Designing a minibinder against a Traorella superoxide dismutase family protein

The target is a superoxide dismutase family protein from Traorella, or possibly one domain of it. Its site is a stretch of beta strands and neighboring loops, which the strands of a 71-residue minibinder lie against.

Target sequence: MKINKKADAVCMLQGSREYRNLRAVCMLHQTNEGVLIRMNVRGFPIPNRIRCNQPIVAFHIHEGKSCTGNSRNPFADAKGHYNPNNCSHPYHAGDLGNLFINRNGSAFMSMLNDRFTVEEVLGRVMILHQDLDDFKTQPSGNSGEMIACGVIRAFTNNRPQPYSQNK

Starting binder sequence: MEFKNFKVYKNDGSSYQGYLEYDDEPIFIFLDEKGKTWVLYDGKEYDFKVKDIKNVKKTFKKIIKKVIKKQ

The site combines nonpolar residues (V10, M12, V25, M27, F155), polar ones (Q14, N40) and positively charged ones (K5, K6, R23, R38, R42, R153). All structures and binding outcomes here come from computation, not experiment. Each trial edits the binder and is compared with the working design, the best one up to that point.

Trial 1. What does D to E at position 12, in the first strand, do?

Prediction: Affinity is essentially unchanged. Neither acidic side chain keeps steady contact with the target, so the extra length seems to offer nothing. The working design keeps D12.

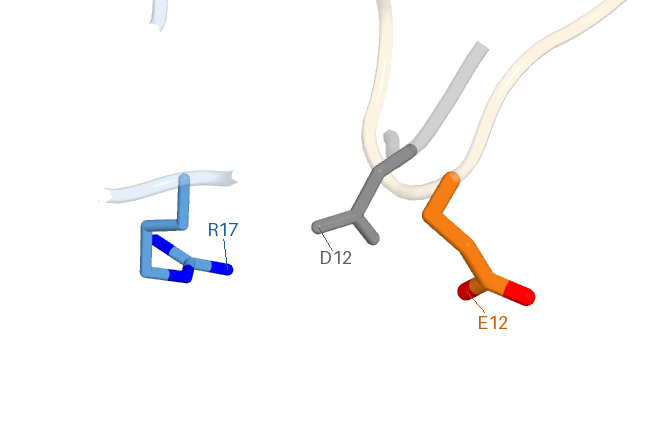
D to E at position 12 near target R17, with the old side chain in gray, the new one in orange and the target in blue. Dashes in these pictures mark polar contacts in a single prediction; the text follows the consensus of the predictions, so the two can differ.

Trial 2. What follows from F to I at position 30, W to E at position 38 and E to Y at position 45?

Prediction: Affinity decreases, and the variant cannot be placed reliably on the target. In the working design these residues lie on adjacent strands: F30 rests on target M12, R23 and V25, W38 covers R23 and R42, and E45 forms a salt bridge with R42. Losing broad aromatic surfaces and a charge pair together is plausibly costly, though no single edit can be blamed. All are dropped.

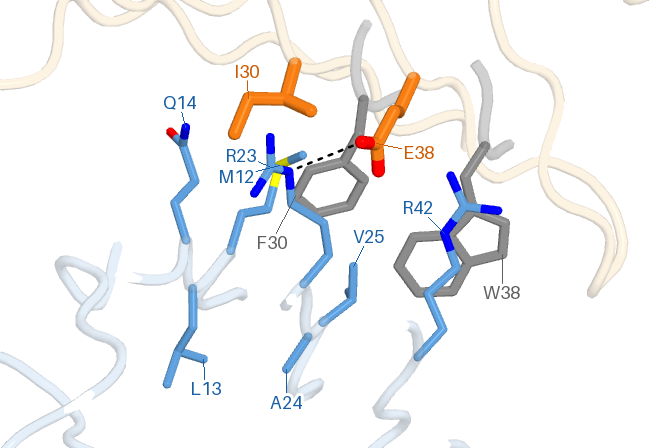
F to I at position 30 and W to E at position 38, with target M12, R23, V25 and R42.

Trial 3. How does Y to E at position 9, in the first strand, fare?

Prediction: Affinity increases. The tyrosine lies against target R153, whereas the glutamate forms a salt bridge with it, suggesting that this arginine is better met by an opposite charge. Elsewhere, binder D23 pairs with target K5 and binder P26 reaches M27, while binder N5 loses a hydrogen bond. E9 enters the working design.

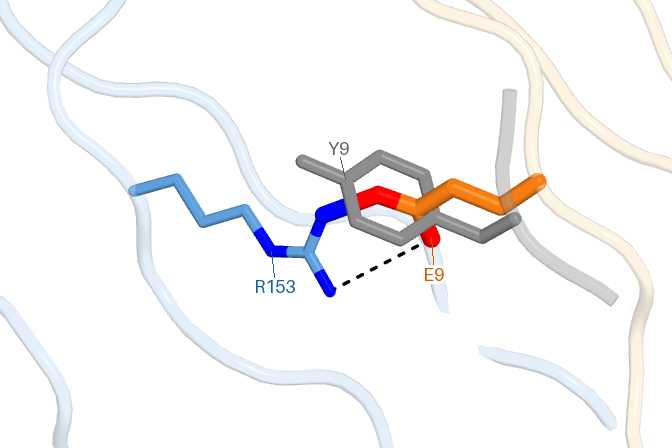
Y to E at position 9, with target R153.

Trial 4. What about G to E at position 43, in a loop?

Prediction: This variant is expected to be a weaker binder. The glycine has no lasting target contact, and the glutamate adds a salt bridge to target R38. However, binder E21 and D23 lose their bridges to target K6 and K5, and binder Y19 leaves M12. The new pair may not repay those losses, or the loop may need glycine's flexibility. G43 stays.

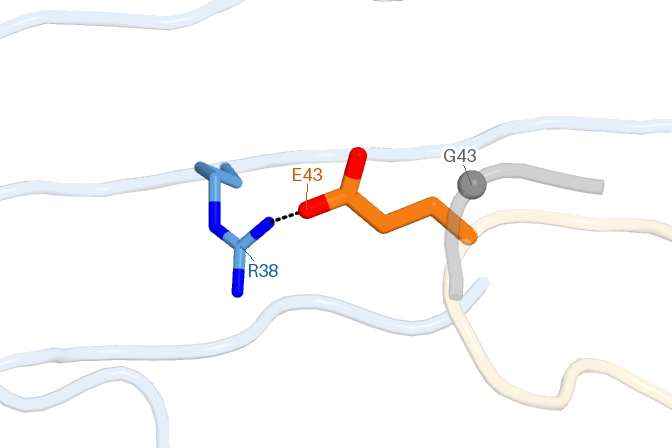
G to E at position 43, with target R38.

Trial 5. What is the effect of S to N at position 15, in the second strand?

Prediction: Affinity is lower. Serine only grazes target Q14 and R23, and asparagine does the same while also brushing R20. Binder W38 gains contact with target A24, but the links from binder D23 to K5 and P26 to M27 disappear. The local contacts offer no clear explanation, and S15 is retained.

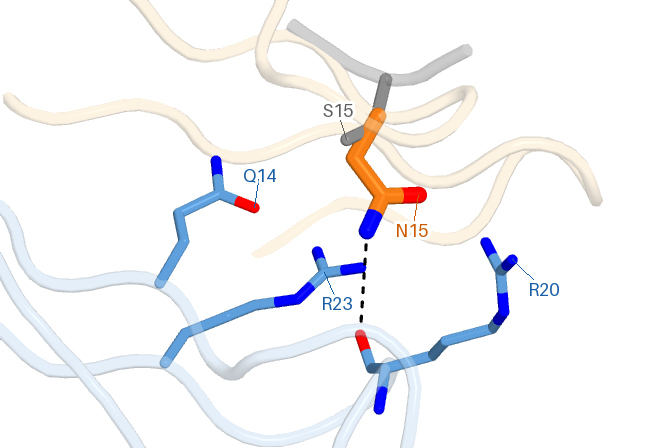
S to N at position 15, with target Q14, R20 and R23.

Trial 6. What happens with N to D at position 5, Y to I at position 19 and E to Y at position 21?

Prediction: The combination is predicted to destabilize the complex. Loop position 5 gives up its contact with target T156. In the second strand, I19 keeps target M12 and F155 but misses V10, which tyrosine reaches. Y21 lies against target K6 and F155 and hydrogen bonds to the A7 backbone, but cannot form the glutamate's salt bridge with K6. Any of these losses could contribute, and none of the edits is kept.

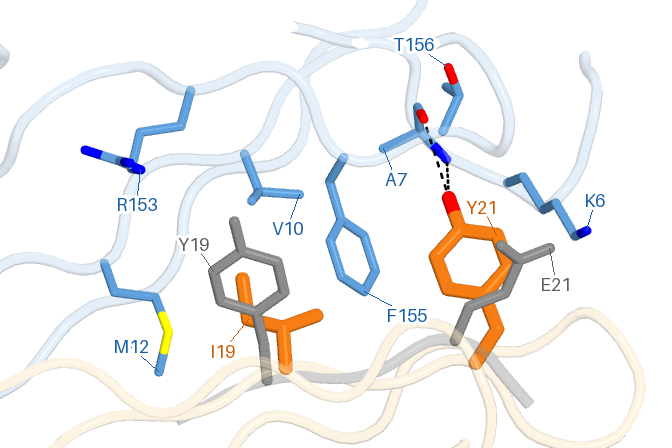
E to Y at position 21 and Y to I at position 19, with target K6, A7, V10, M12 and F155.

Trial 7. What do D to K at position 12 and F to A at position 28 do together?

Prediction: Affinity is higher. K12 lightly touches target Q14, C67 and P74, where aspartate has no steady partner. In the third strand, A28 retains target M12 and V25 but gives up the phenylalanine's contacts with V10 and M27.

Meanwhile binder Y19 gains target R153, P26 gains A7 and F30 gains A24, although binder E21 and D23 lose their salt bridges. A smaller central side chain may let its neighbors settle closer, but the two edits are not tested separately. Both carry forward.

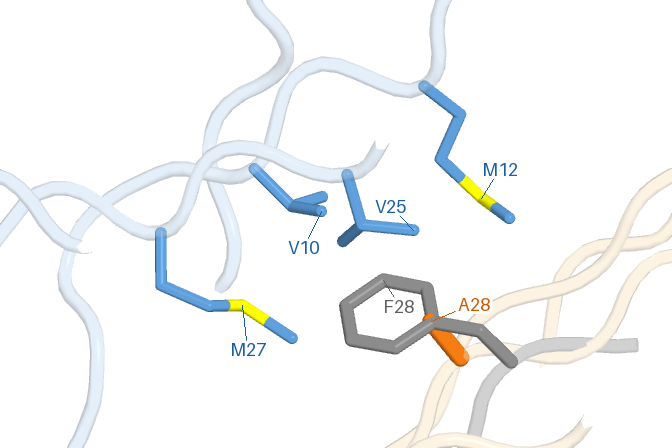
F to A at position 28, with target V10, M12, V25 and M27.

Trial 8. How does N to L at position 11, in the first strand, compare?

Prediction: Affinity decreases. Asparagine both touches target Q14 and hydrogen bonds to it, while leucine can only touch it. Binder S15 also loses its hydrogen bond to Q14. In this setting, nonpolar contact apparently does not make up for those bonds, so the working design keeps N11.

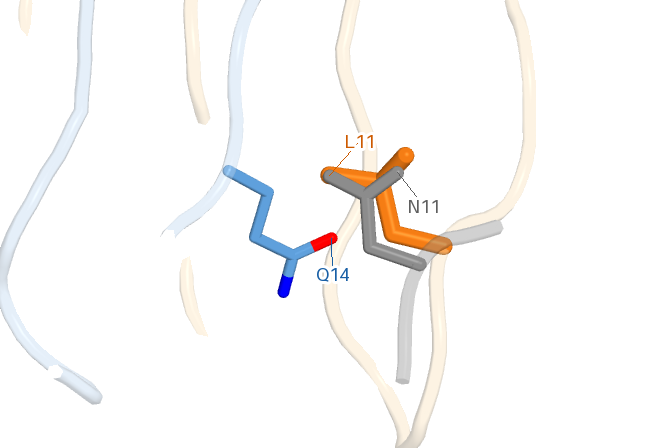
N to L at position 11, with target Q14.

Trial 9. What comes of I to T at position 53, in a loop?

Prediction: The variant is expected to be a weaker binder. Neither residue contacts the target consistently, so the interface does not explain this. The isoleucine may support the binder's own fold, and it stays.

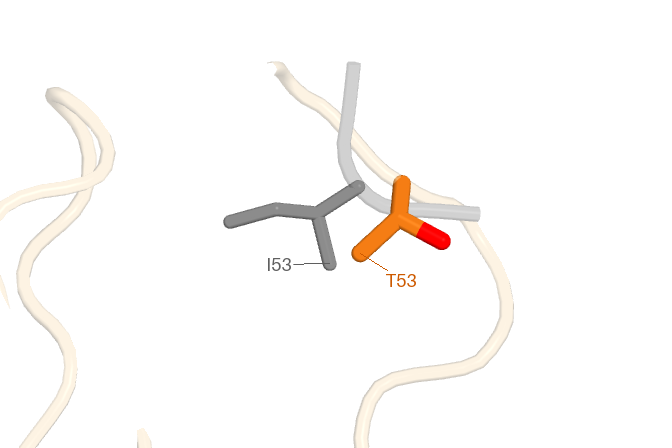
I to T at position 53, with no target residue close enough to be drawn.

Trial 10. What does D to Q at position 47, in the fifth strand, do?

Prediction: Affinity decreases sharply. Aspartate forms a salt bridge with target R42, whereas neutral glutamine scarcely reaches it, and the binder shifts on the target. Since this is a lone edit, it suggests that the charge pair helps anchor the binder. D47 remains.

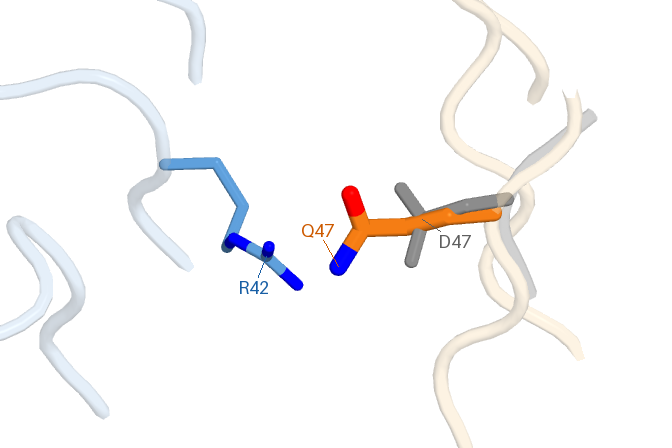
D to Q at position 47, with target R42.

Trial 11. What results from N to Q at position 11, D to W at position 24 and A to L at position 28?

Prediction: Together they give a predicted loss. Q11 touches target Q14 without the asparagine's hydrogen bond. In the loop, D24 only skims target K5 and K6, while W24 lies against K5, Q161 and P162. L28 meets target M12 and V25, just as alanine does.

The binder moves: its E21 gains hydrogen bonds to target T156, but its Y19 leaves M12 and R153 and its S15 loses the bond to Q14. The added bulk may displace useful contacts. The working design is unchanged.

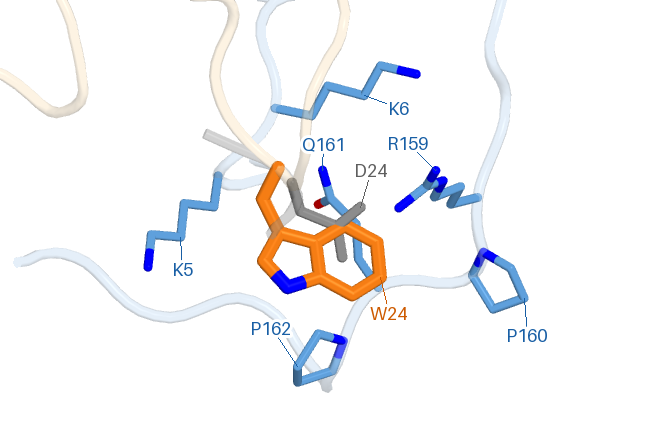
D to W at position 24, with target K5, K6, Q161 and P162.

Trial 12. What about E to D at position 45, in the fifth strand?

Prediction: The edit is predicted to stabilize the complex. The shorter aspartate keeps the negative charge but only brushes target R42, where glutamate forms a salt bridge. Elsewhere, the backbones of binder D24 and target K6 gain a hydrogen bond. The local contacts do not explain the benefit. D45 joins the working design.

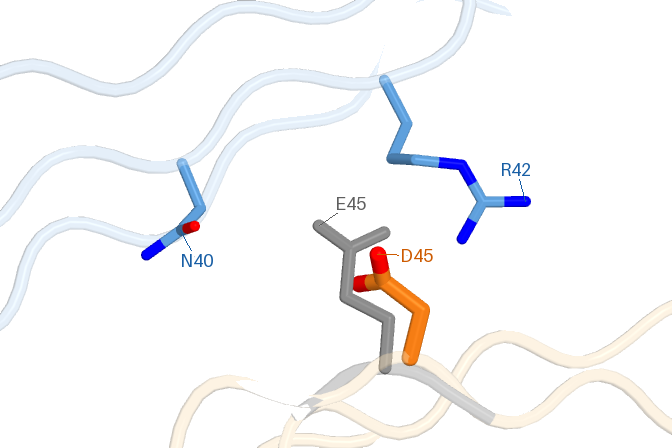
E to D at position 45, with target N40 and R42.

Trial 13. How does E to I at position 25, in the third strand, fare?

Prediction: Affinity increases. Glutamate hardly meets target K5, while isoleucine packs against it, probably using the hydrocarbon part of the lysine. Binder D42 also gains a salt bridge to K5, although the backbone bond from binder D24 is lost. The lysine may thus find both a nonpolar neighbor and a charge partner. I25 is carried forward.

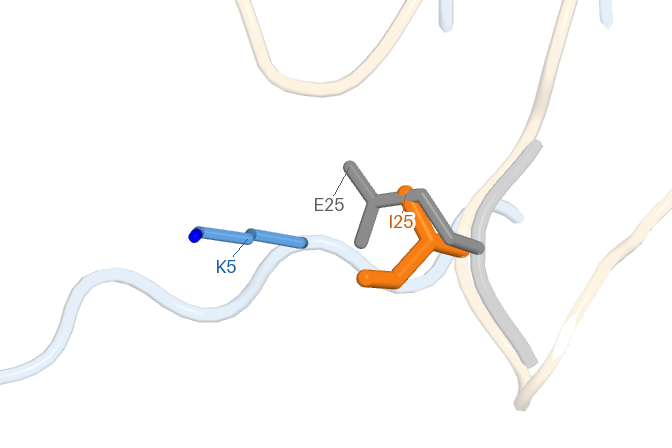
E to I at position 25, with target K5.

Trial 14. What follows from N to L at position 11, Q to A at position 17 and E to L at position 21?

Prediction: This set brings a predicted gain. Each position keeps its target partner, with 11 against Q14, 17 against M12 and 21 against F155. Nonpolar side chains plausibly suit the methionine and phenylalanine. The backbone of binder K12 gains a hydrogen bond to Q14, while binder Y19 loses M12.

Leucine at 11 is unfavorable alone in trial 8, but by now N11 no longer hydrogen bonds to Q14, so replacing it may cost less. The other edits could also be offsetting it. All three enter the working design.

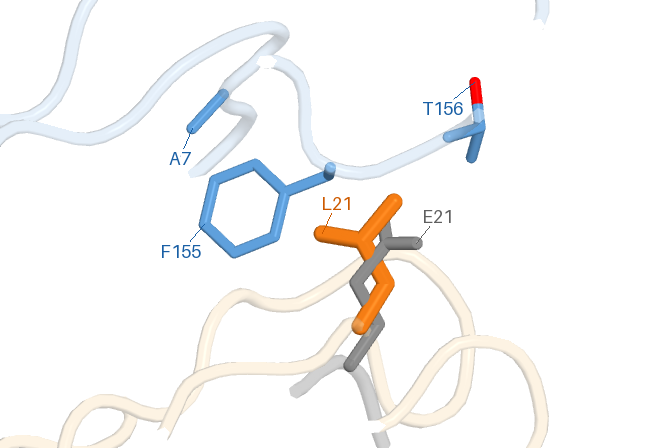
E to L at position 21, with target A7, F155 and T156.

Trial 15. What happens with G to Y at position 18, L to W at position 20 and A to Y at position 28?

Prediction: Affinity is far lower, and no dependable binding arrangement emerges. In the working design, second-strand G18 and L20 just graze target M12 and F155 respectively, and A28 sits on M12 and V25. Three large rings may crowd the interface or disturb the binder's fold. The edits are discarded.

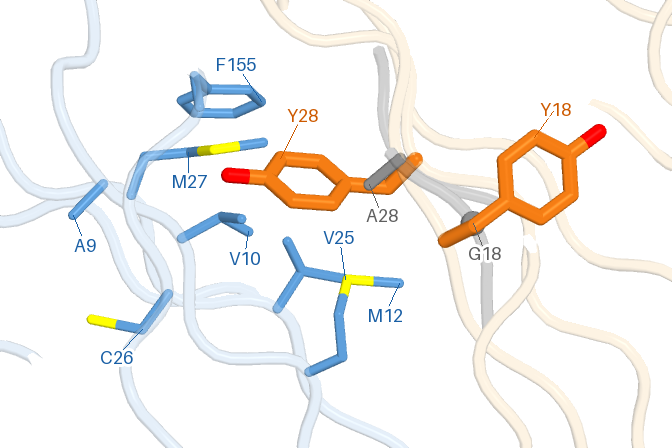
A to Y at position 28 and G to Y at position 18, overlaid on the earlier design's pose, with target V10, M12, V25, M27 and F155.

Trial 16. What is the effect of N to V at position 5, in a loop?

Prediction: There is a large predicted loss, and the binder's placement becomes uncertain. N5 makes only glancing contact with target F155 and T156, too little to explain this. Asparagine may permit a loop shape that branched valine resists. N5 stays.

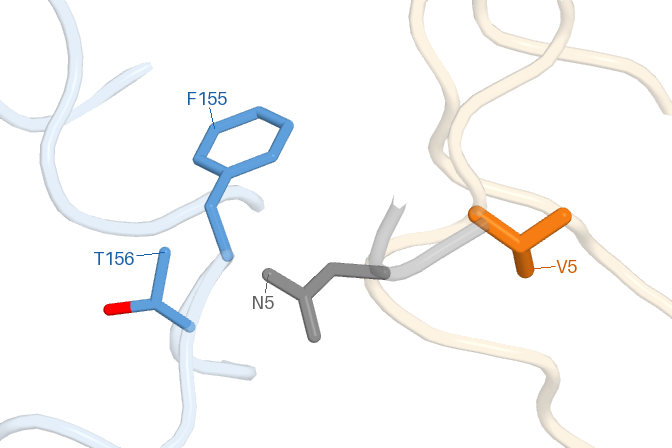
N to V at position 5, overlaid on the earlier design's pose, with target F155 and T156.

Trial 17. What do F to Y at position 30 and D to E at position 32, both in the third strand, do?

Prediction: The variant is expected to be a much weaker binder, with no trustworthy model of the complex. F30 nestles among target M12, R23, A24 and V25, while D32 only skirts R23. An added hydroxyl may fit poorly in that largely nonpolar space, though the longer acid could also contribute. Neither edit is adopted.

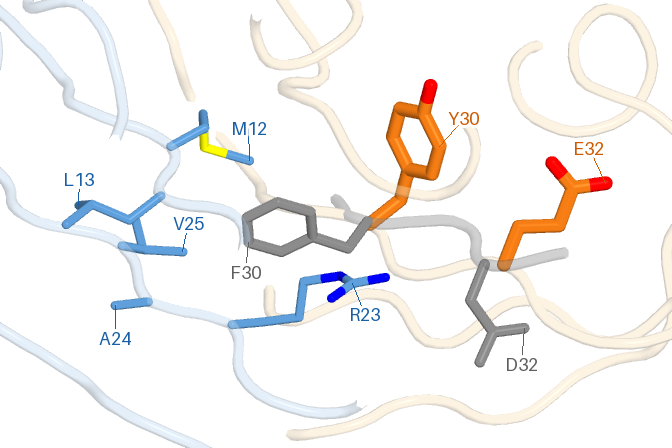
F to Y at position 30 and D to E at position 32, overlaid on the earlier design's pose, with target M12, R23, A24 and V25.

Trial 18. How does Y to R at position 19, in the second strand, compare?

Prediction: Affinity decreases greatly, and the variant finds no well-defined place on the target. The tyrosine spans target V10, R153 and F155. Arginine removes that ring and would bring positive charge near R153, both likely penalties. Y19 is retained.

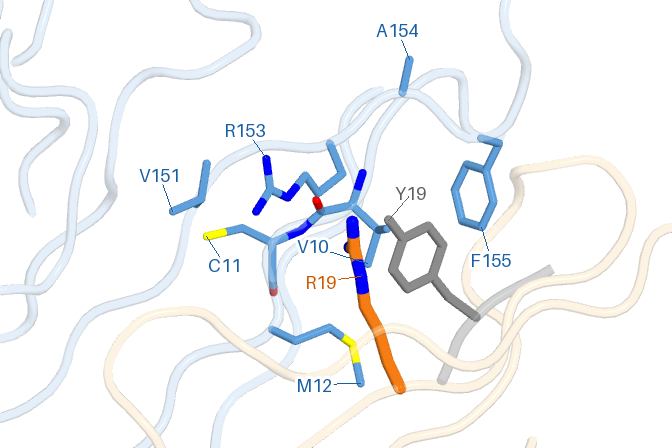
Y to R at position 19, overlaid on the earlier design's pose, with target V10, M12, R153 and F155.

Trial 19. What comes of N to Y at position 5 and W to I at position 38?

Prediction: The pair is predicted to destabilize the complex strongly. Y5 rests on target T156, which asparagine only brushes. W38 covers target R23, V25, N40 and R42, but isoleucine reaches R23 alone. Binder L21 and D45 gain contacts, while binder P26 loses target A7 and D42 loses K5. The missing tryptophan surface is a plausible cause, but trial 16 shows that position 5 is sensitive too. Both edits are dropped.

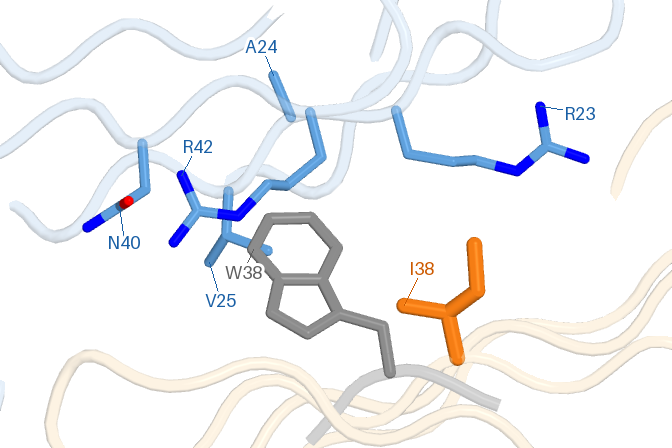
W to I at position 38, with target R23, V25, N40 and R42.

The best design overall is the one from trial 14, whose predicted affinity is far higher than that of the start. It carries E9, L11, K12, A17, L21, I25, A28 and D45. In its confidently modelled complex, D45 does form a salt bridge with target R42, K12 hydrogen bonds to the target C67 backbone, and I25 no longer shows its contact with K5.

Final binder sequence: MEFKNFKVEKLKGSSYAGYLLYDDIPIAIFLDEKGKTWVLYDGKDYDFKVKDIKNVKKTFKKIIKKVIKKQ

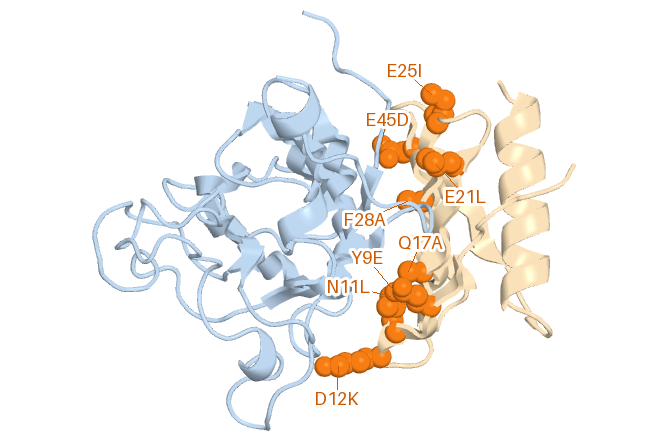
The whole final complex, with the target in pale blue, the binder in pale orange and side chains that differ from the start as orange spheres.

For this target, the predictions favor a nonpolar center with well-placed acids around it. Binder Y19 covers target V10, R153 and F155, F30 covers M12 through its ring alongside R23, A24 and V25, and W38 spans R23 to R42. Between and beside these aromatic residues, A17, L21, P26, A28 and L40 supply smaller nonpolar surfaces. Much of this evidence comes from combined edits, so it supports the pattern more firmly than each residue.

At the rim, the predictions favor glutamate at binder position 9 for target R153, aspartates at 45 and 47 for R42, and isoleucine at 25, with binder D42 pairing with K5. They argue against neutralizing position 47, placing positive charge at 19, replacing the aromatic residues at 30 and 38, or adding several bulky side chains at once. They also favor keeping binder N5, S15, G43 and I53, which make little direct contact, and judging any new salt bridge by what happens across the rest of the interface.